Side-chain replacements in an antibody Fv against an AraC/XylS-type domain

A lysine on one of the target's helices was the most distinctive residue of this site, its positive charge ringed by glutamates from the antibody's heavy chain. The target was a helix-turn-helix AraC/XylS-type domain-containing protein from Eubacteriales. All structures and effects described here came from computational prediction and may not reflect real binding.

Target sequence: MENVLLLRDNASGRKYSDILLKAKSYITENYMQEDMSLNRLASHVNMSPSYFSSVFSQESGMTFVEYLTEVRMDKAKELLMCSNQKTSEIGYQVGYKDSHYFNYIFKKTQKCSPKEYRLRGKKVPEINLLQKISNI

Starting Fv: VH: QVQLQQSGAELMKPGASVKISCKATGYSFRGSYMEWVKQRPGHGLEWIGEIYPGKGETNYNEKFKGKATFTADTSSNTAYMQLSSLTSEDSAVYYCAREDPYDLGLIDYWGQGTSVTVSS VL: DIKMTQSPSSMYASLGERVTITCKASQDISTALSWFQQKPGKSPKTLIYRASKLADGVPSRFSGSGSGQDYSLTISSLEYEDMGIYYCLQMFSSPYTFGSGTKLEIK

Folding the sequences together gives this model.
Amino acid sequence: MENVLLLRDNASGRKYSDILLKAKSYITENYMQEDMSLNRLASHVNMSPSYFSSVFSQESGMTFVEYLTEVRMDKAKELLMCSNQKTSEIGYQVGYKDSHYFNYIFKKTQKCSPKEYRLRGKKVPEINLLQKISNI
Amino acid sequence: QVQLQQSGAELMKPGASVKISCKATGYSFRGSYMEWVKQRPGHGLEWIGEIYPGKGETNYNEKFKGKATFTADTSSNTAYMQLSSLTSEDSAVYYCAREDPYDLGLIDYWGQGTSVTVSS
Amino acid sequence: DIKMTQSPSSMYASLGERVTITCKASQDISTALSWFQQKPGKSPKTLIYRASKLADGVPSRFSGSGSGQDYSLTISSLEYEDMGIYYCLQMFSSPYTFGSGTKLEIK
């Protein structure tokens, strides 16, 4: 009986499996590479892509693409706040070859342009940090 | 392999509400934006809005706020659009369409369309 | 809202002719433009996205170009199956907006 639920129900409860931790670590180390893919990650953890995709979604609550995008966008927001780099350079640094595509995905997921994000963040950096902490 | 199957044609009276379904198969429904598009004869295509099923996040064309409501059921891989307070201007074909999660900006699959006719 | 001005509204062309359809945006849309074909009684079909990328399964006689505010779709050699209505769509800024369409007929 193939059992993703069994992995989730191990003795320590619904905590992440060793496979999920290994996968997230690999993403953290490689998110900036444009060819980062489900196939690459599945190979890294010695699983088929379809089985790995199922396990990742069940254990993390999001798809691989969704998680990778969040990691890249979190890093992009950090770079927008902490540097004066051009948005094209930031897009490249976080794994996007095409600066127009980076601008599109940032606007779609973050609900404002990278330029707008940088401008807003420079106005209230300490308040943003406090809000993040208070949201538990 | 990806397929978007919409619910059948609807004949409705003014003032009623209708709920159109779009069942997705062959891909990760929760991880892909779903677009809703209206087509009236003589008016071309209009973007109504989108939903991201995994988070329930919606983005509406302001023109359709109060008219259209999007929901998604990730257990059945089905997106819904409800149209309220129907008038003759709501008579149209409505499409759902998927944005490719690996290449945002690409709308790669469309549903077959749902015809809504308001009044006889 | 970004207005998409599509031209021509309709046209006739001969088999084998080169056909060009244009869309002008009311502001710079940074290549966030798609082209769709719709045949009578059918759903739209994506031809081009991000101004110049060919969607899977679309014949290579279709191509897209443009930047800033000005975009075009070209059919290098018209075939009977290319009859239909063509639409552009900007996905740069919400609300996403379509052009008014170009009806392409073969004489």

Residues are numbered sequentially along each chain, with H: and L: marking the antibody's heavy and light chains; target residues have no prefix. The lysine, Lys108, formed salt bridges with H:Glu35, H:Glu50 and H:Glu99 and lay against H:Tyr33. Nearby, H:Leu104 rested on Tyr101, Tyr104 and Ile105. Each mutant was built on, and compared with, the best design so far, called the reference.

Against the starting reference, H:p.Tyr33Gly with L:p.Phe92Val was predicted to leave a far poorer binder. H:Tyr33 had covered Lys108, and the backbone of L:Phe92 had hydrogen-bonded to Lys107. The mutant could not be placed reliably on the target. Losing aromatic surface was a plausible cause, although either replacement could have been responsible.

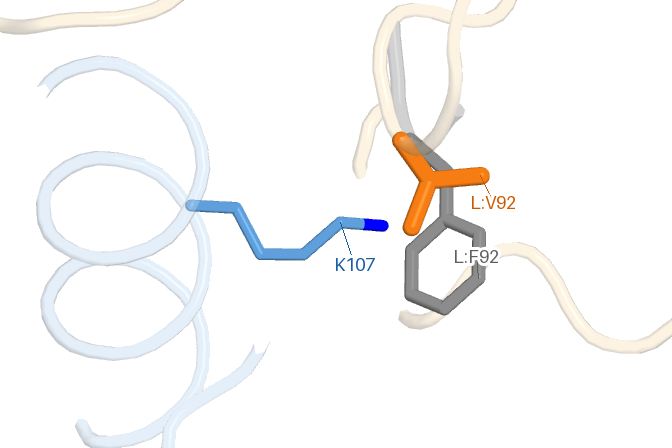
L:p.Phe92Val near Lys107, overlaid on the earlier pose, with the old side chain gray, the new one orange and target residues blue. Dashes in these pictures mark polar contacts in a single prediction; the text goes by what most predictions agree on, which may be fewer bonds.

The reading on L:p.Thr31Val with L:p.Tyr96Trp was a gain in predicted affinity. In CDR-L1, threonine had only grazed His100, whereas valine, with a methyl in place of the hydroxyl, packed against it. In CDR-L3, tryptophan remained as marginal to Tyr104 and Lys108 as tyrosine had been. The new packing offered an explanation, but the contributions were not separated. Both replacements entered the reference.

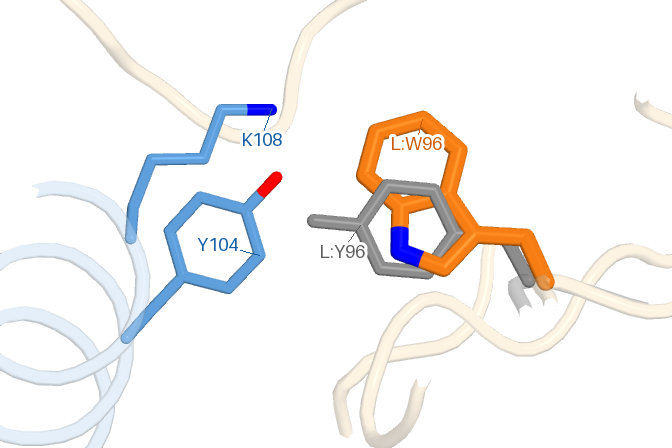
L:p.Tyr96Trp beside Tyr104 and Lys108.

Computationally, the Fv carrying L:p.Ser30Gly and L:p.Ser93Thr bound much less favorably than the reference. L:Ser30 had made a backbone hydrogen bond to His100, while L:Ser93 had just brushed Lys107. No dependable pose emerged. Glycine retains the backbone groups, so added flexibility, or crowding by the branched threonine, may have been the difficulty.

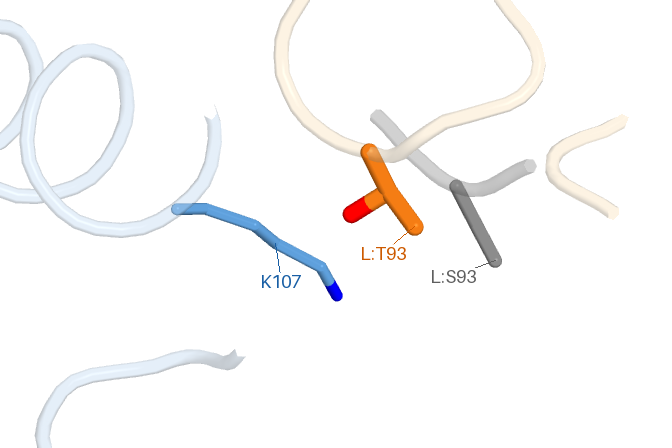
L:p.Ser93Thr beside Lys107.

The H:p.Lys55Arg, H:p.Glu99Gly mutant showed far poorer predicted binding. H:Lys55 had paired with Glu70. H:Glu99, in CDR-H3, had formed a salt bridge with Lys108 and both hydrogen-bonded to and packed against Tyr104. The new binding mode was uncertain. Arginine preserves a positive charge while glycine removes the whole side chain, making position 99 the likelier, though unproven, source of the loss.

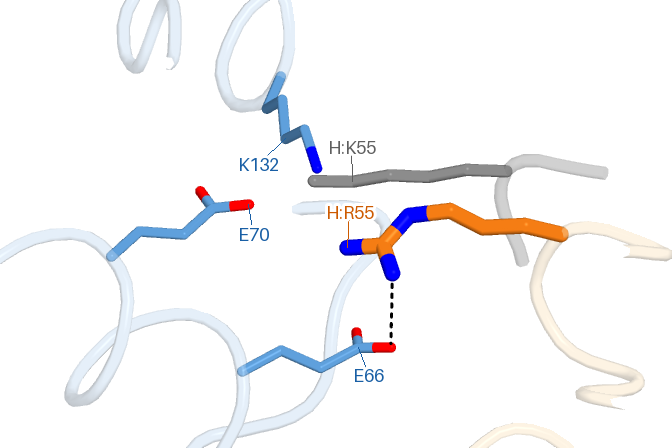
H:p.Lys55Arg with Glu66, Glu70 and Lys132.

Mutant L:p.Met91Trp behaved in the model as a severely compromised binder. The CDR-L3 methionine had made only slight contact with Tyr104 in the reference, yet this replacement alone left the complex without a credible pose. A rigid indole probably could not fit where a flexible chain had lain. Slight contact need not mean spare room.

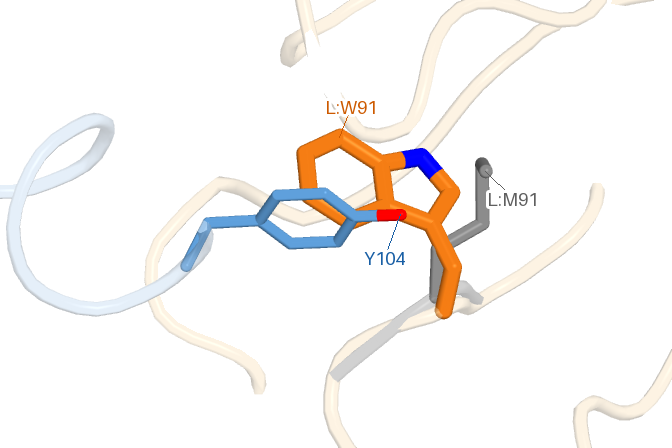
L:p.Met91Trp near Tyr104, overlaid on the earlier pose.

Against the reference, H:p.Gly31Ala with L:p.Ser30Thr was predicted to weaken binding greatly. H:Gly31, in CDR-H1, had scarcely reached Thr63, and L:Ser30 had supplied the backbone bond to His100. The mutant's position on the target was unresolved. Each replacement added only a methyl group, and the old contacts did not reveal which mattered.

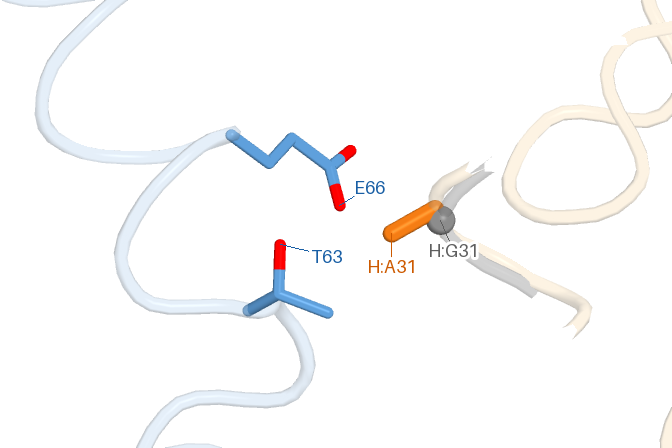
H:p.Gly31Ala near Thr63 and Glu66, overlaid on the earlier pose.

For L:p.Val31Ile with L:p.Arg50Leu, the reading was a large loss of predicted affinity. L:Val31 had leaned on His100, and L:Arg50, in CDR-L2, on Tyr101. No convincing complex was obtained. Leucine lacks the reach and flat, charged tip that suit arginine to an aromatic neighbor, but the larger isoleucine might also have crowded His100.

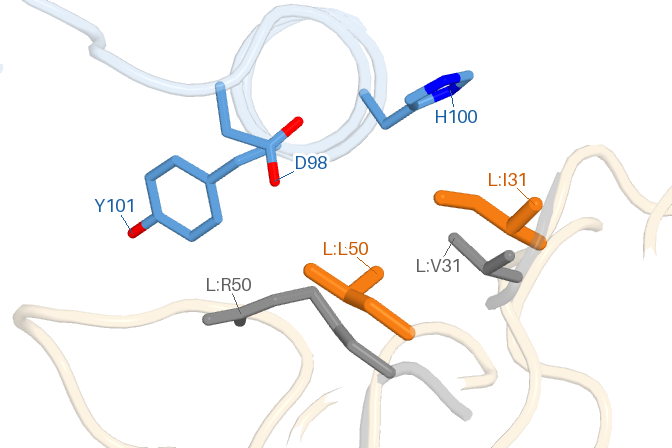
L:p.Arg50Leu and L:p.Val31Ile with Asp98, His100 and Tyr101.

In the calculations, the Fv carrying H:p.Pro101Ile and H:p.Tyr102Arg bound far less favorably than the reference. Both positions had faced Val65 from CDR-H3, the proline glancingly and the tyrosine closely. The mutant had no well-defined pose. It had lost a backbone restraint and put a charge opposite a nonpolar residue, either of which could have been costly.

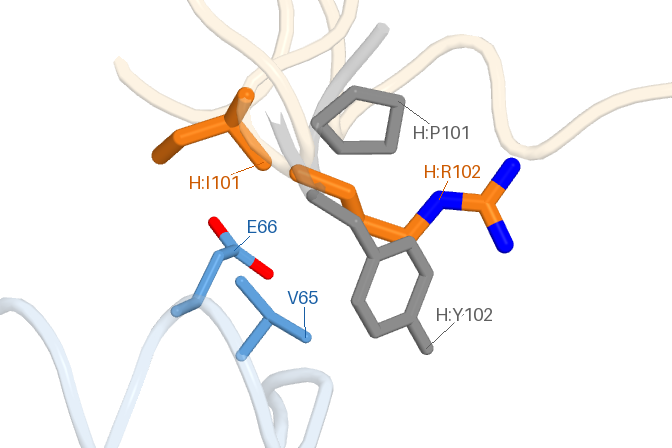
H:p.Tyr102Arg and H:p.Pro101Ile with Val65 and Glu66.

The H:p.Tyr52Leu mutant showed poorer predicted binding. The CDR-H2 tyrosine had lain against Glu66 and hydrogen-bonded to it, whereas leucine hardly reached that residue. Because the packing and the bond were lost together, this mutant did not distinguish the value of the ring from that of its hydroxyl.

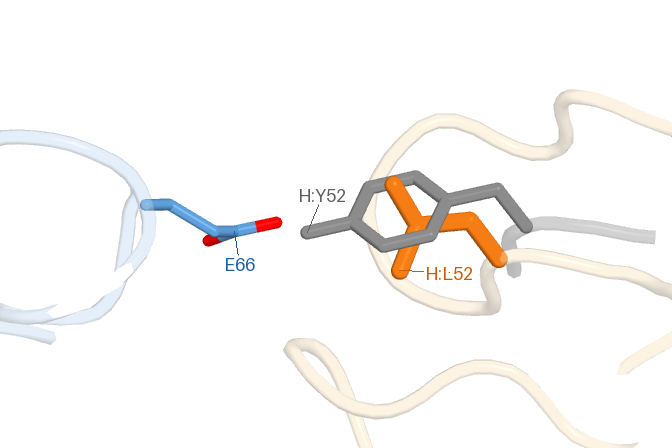
H:p.Tyr52Leu beside Glu66.

The mutant combining H:p.Leu104Phe and L:p.Ser30Asn behaved as a much weaker binder in the model. H:Leu104 had nestled among Tyr101, Tyr104 and Ile105, its backbone bonded to Tyr101, while L:Ser30 had bonded to His100. No trustworthy arrangement replaced these contacts. Phenylalanine may have overfilled the leucine's niche, although an effect of the asparagine could not be excluded.

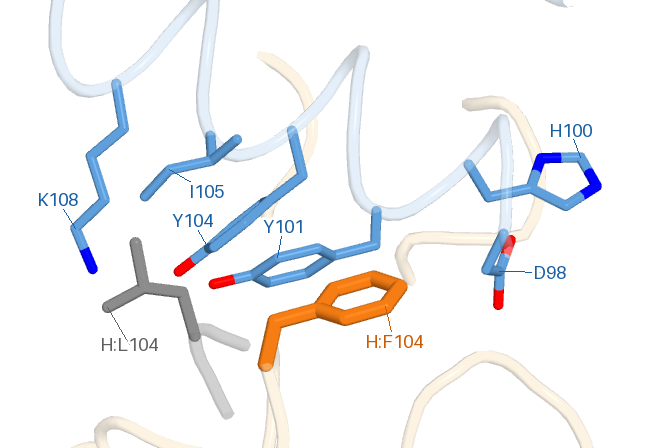
H:p.Leu104Phe with the surrounding target residues, including Tyr101, Tyr104 and Ile105.

Against the reference, H:p.Gly31Asp was predicted to give a far poorer binder. The glycine had only skimmed Thr63, but with aspartate the Fv could not be positioned reliably. Taken with the earlier alanine mutant, this suggested that the loop needed glycine's small size or backbone freedom. Repulsion from nearby Glu66 might have added to the cost of aspartate.

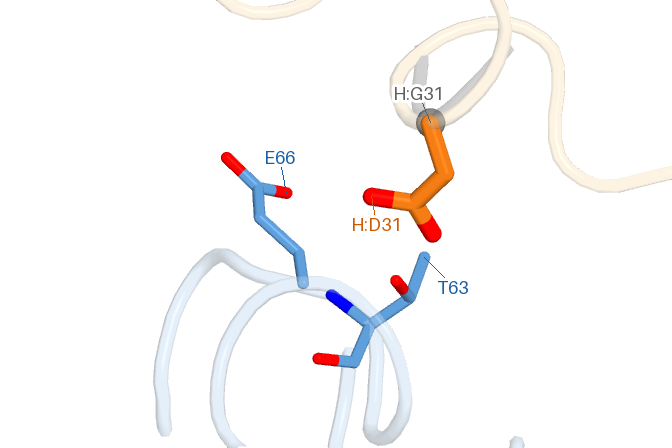
H:p.Gly31Asp near Thr63 and Glu66, overlaid on the earlier pose.

The reading on L:p.Ser30Asp was an increase in predicted affinity. Serine had bonded to His100 through its backbone; aspartate hydrogen-bonded to both His100 and Asn103 and also packed against the histidine. A carboxylate is a good acceptor for such donors, which probably explained the gain. Glycine, threonine and asparagine had each been accompanied by another replacement, so their own effects remained unknown. The aspartate joined the reference.

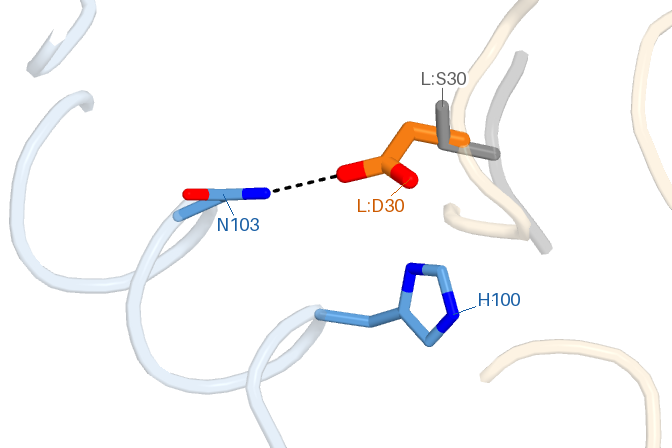
L:p.Ser30Asp with His100 and Asn103.

Computationally, the Fv carrying H:p.Glu99Pro and H:p.Asp103Asn bound very unfavorably compared with the reference. H:Glu99 had engaged Tyr104 and Lys108, whereas H:Asp103 had been peripheral to Tyr101. The pose became indeterminate. Proline, like glycine before it, removed the carboxylate. The similar outcomes pointed to a need for glutamate, although neither mutant tested it alone.

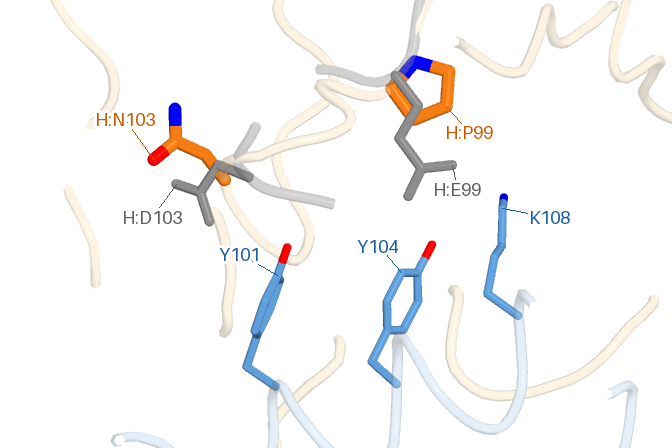
H:p.Glu99Pro and H:p.Asp103Asn with Tyr101, Tyr104 and Lys108, overlaid on the earlier pose.

The L:p.Arg50Lys, L:p.Phe92Tyr mutant showed much poorer predicted binding. Lysine still lay against Tyr101, as arginine had, and tyrosine kept the backbone hydrogen bond to Lys107. These contacts did not explain the loss. Arginine had also been absent from the mutant with leucine at this position, hinting that its guanidinium group mattered.

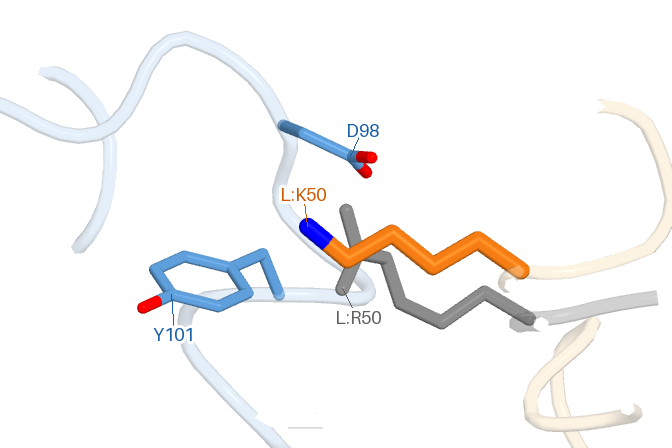
L:p.Arg50Lys with Asp98 and Tyr101.

The mutant combining H:p.Tyr52Phe and L:p.Phe92Trp behaved in the model as an improved binder. Phenylalanine gave up the hydrogen bond to Glu66 but, unlike leucine, preserved the packing, suggesting that the ring was the more useful feature. Tryptophan retained the backbone bond to Lys107 and added packing against Asn103 and Lys107. Elsewhere, L:Ala32 settled against Tyr104, while H:Glu99 ceased to pack on that residue but kept its hydrogen bond. The broader indole may have helped, though neither replacement was isolated. Both were retained.

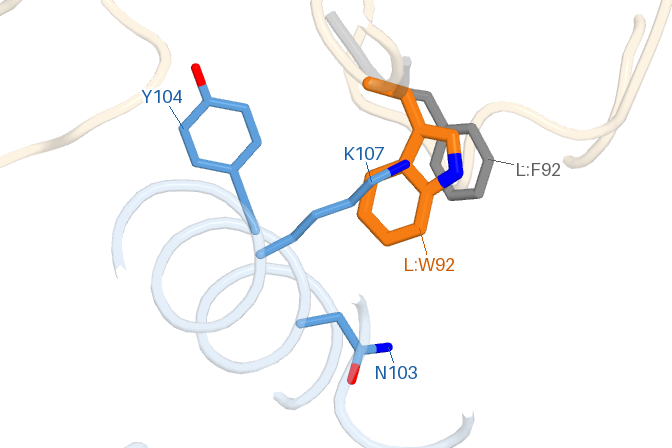
L:p.Phe92Trp with Asn103, Tyr104 and Lys107.

This mutant was the best design overall, with a confidently modelled interface and far better predicted binding than the starting Fv. It carried H:p.Tyr52Phe, L:p.Ser30Asp, L:p.Thr31Val, L:p.Phe92Trp and L:p.Tyr96Trp.

Final Fv: VH: QVQLQQSGAELMKPGASVKISCKATGYSFRGSYMEWVKQRPGHGLEWIGEIFPGKGETNYNEKFKGKATFTADTSSNTAYMQLSSLTSEDSAVYYCAREDPYDLGLIDYWGQGTSVTVSS VL: DIKMTQSPSSMYASLGERVTITCKASQDIDVALSWFQQKPGKSPKTLIYRASKLADGVPSRFSGSGSGQDYSLTISSLEYEDMGIYYCLQMWSSPWTFGSGTKLEIK

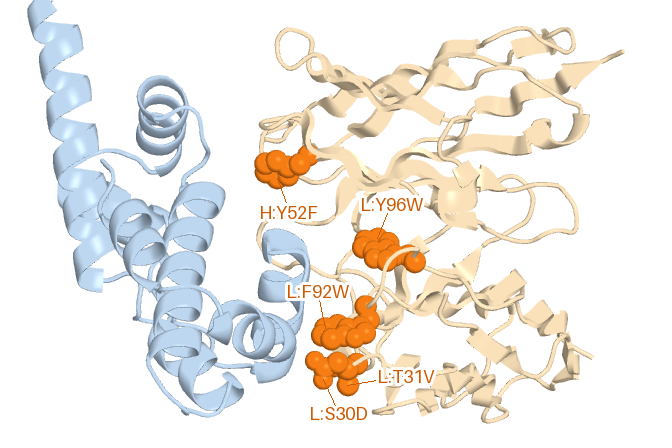
The final complex, with the target pale blue, the Fv pale orange and side chains differing from the start shown as orange spheres.

The predictions favored a binder that enclosed the helix running from His100 to Lys108. Lys108 was met by the carboxylates of H:Glu35, H:Glu50 and H:Glu99 and the ring of H:Tyr33. Tyr101, Tyr104 and Ile105 accommodated leucine at H:104, with arginine at L:50 alongside Tyr101. His100 and Asn103 suited aspartate at L:30, and the best design flanked them with valine at L:31 and tryptophan at L:92, which also covered Lys107. Across the site, aromatic rings at H:52 and H:102 lay against Glu66 and Val65, while H:Lys55 paired with Glu66 and Glu70.

The clearest replacements to avoid, each predicted to weaken binding on its own, were tryptophan at L:91, aspartate at H:31 and leucine at H:52. Less directly, the paired mutants argued against removing H:Glu99, H:Tyr33, H:Tyr102 or L:Arg50, and against enlarging H:Leu104.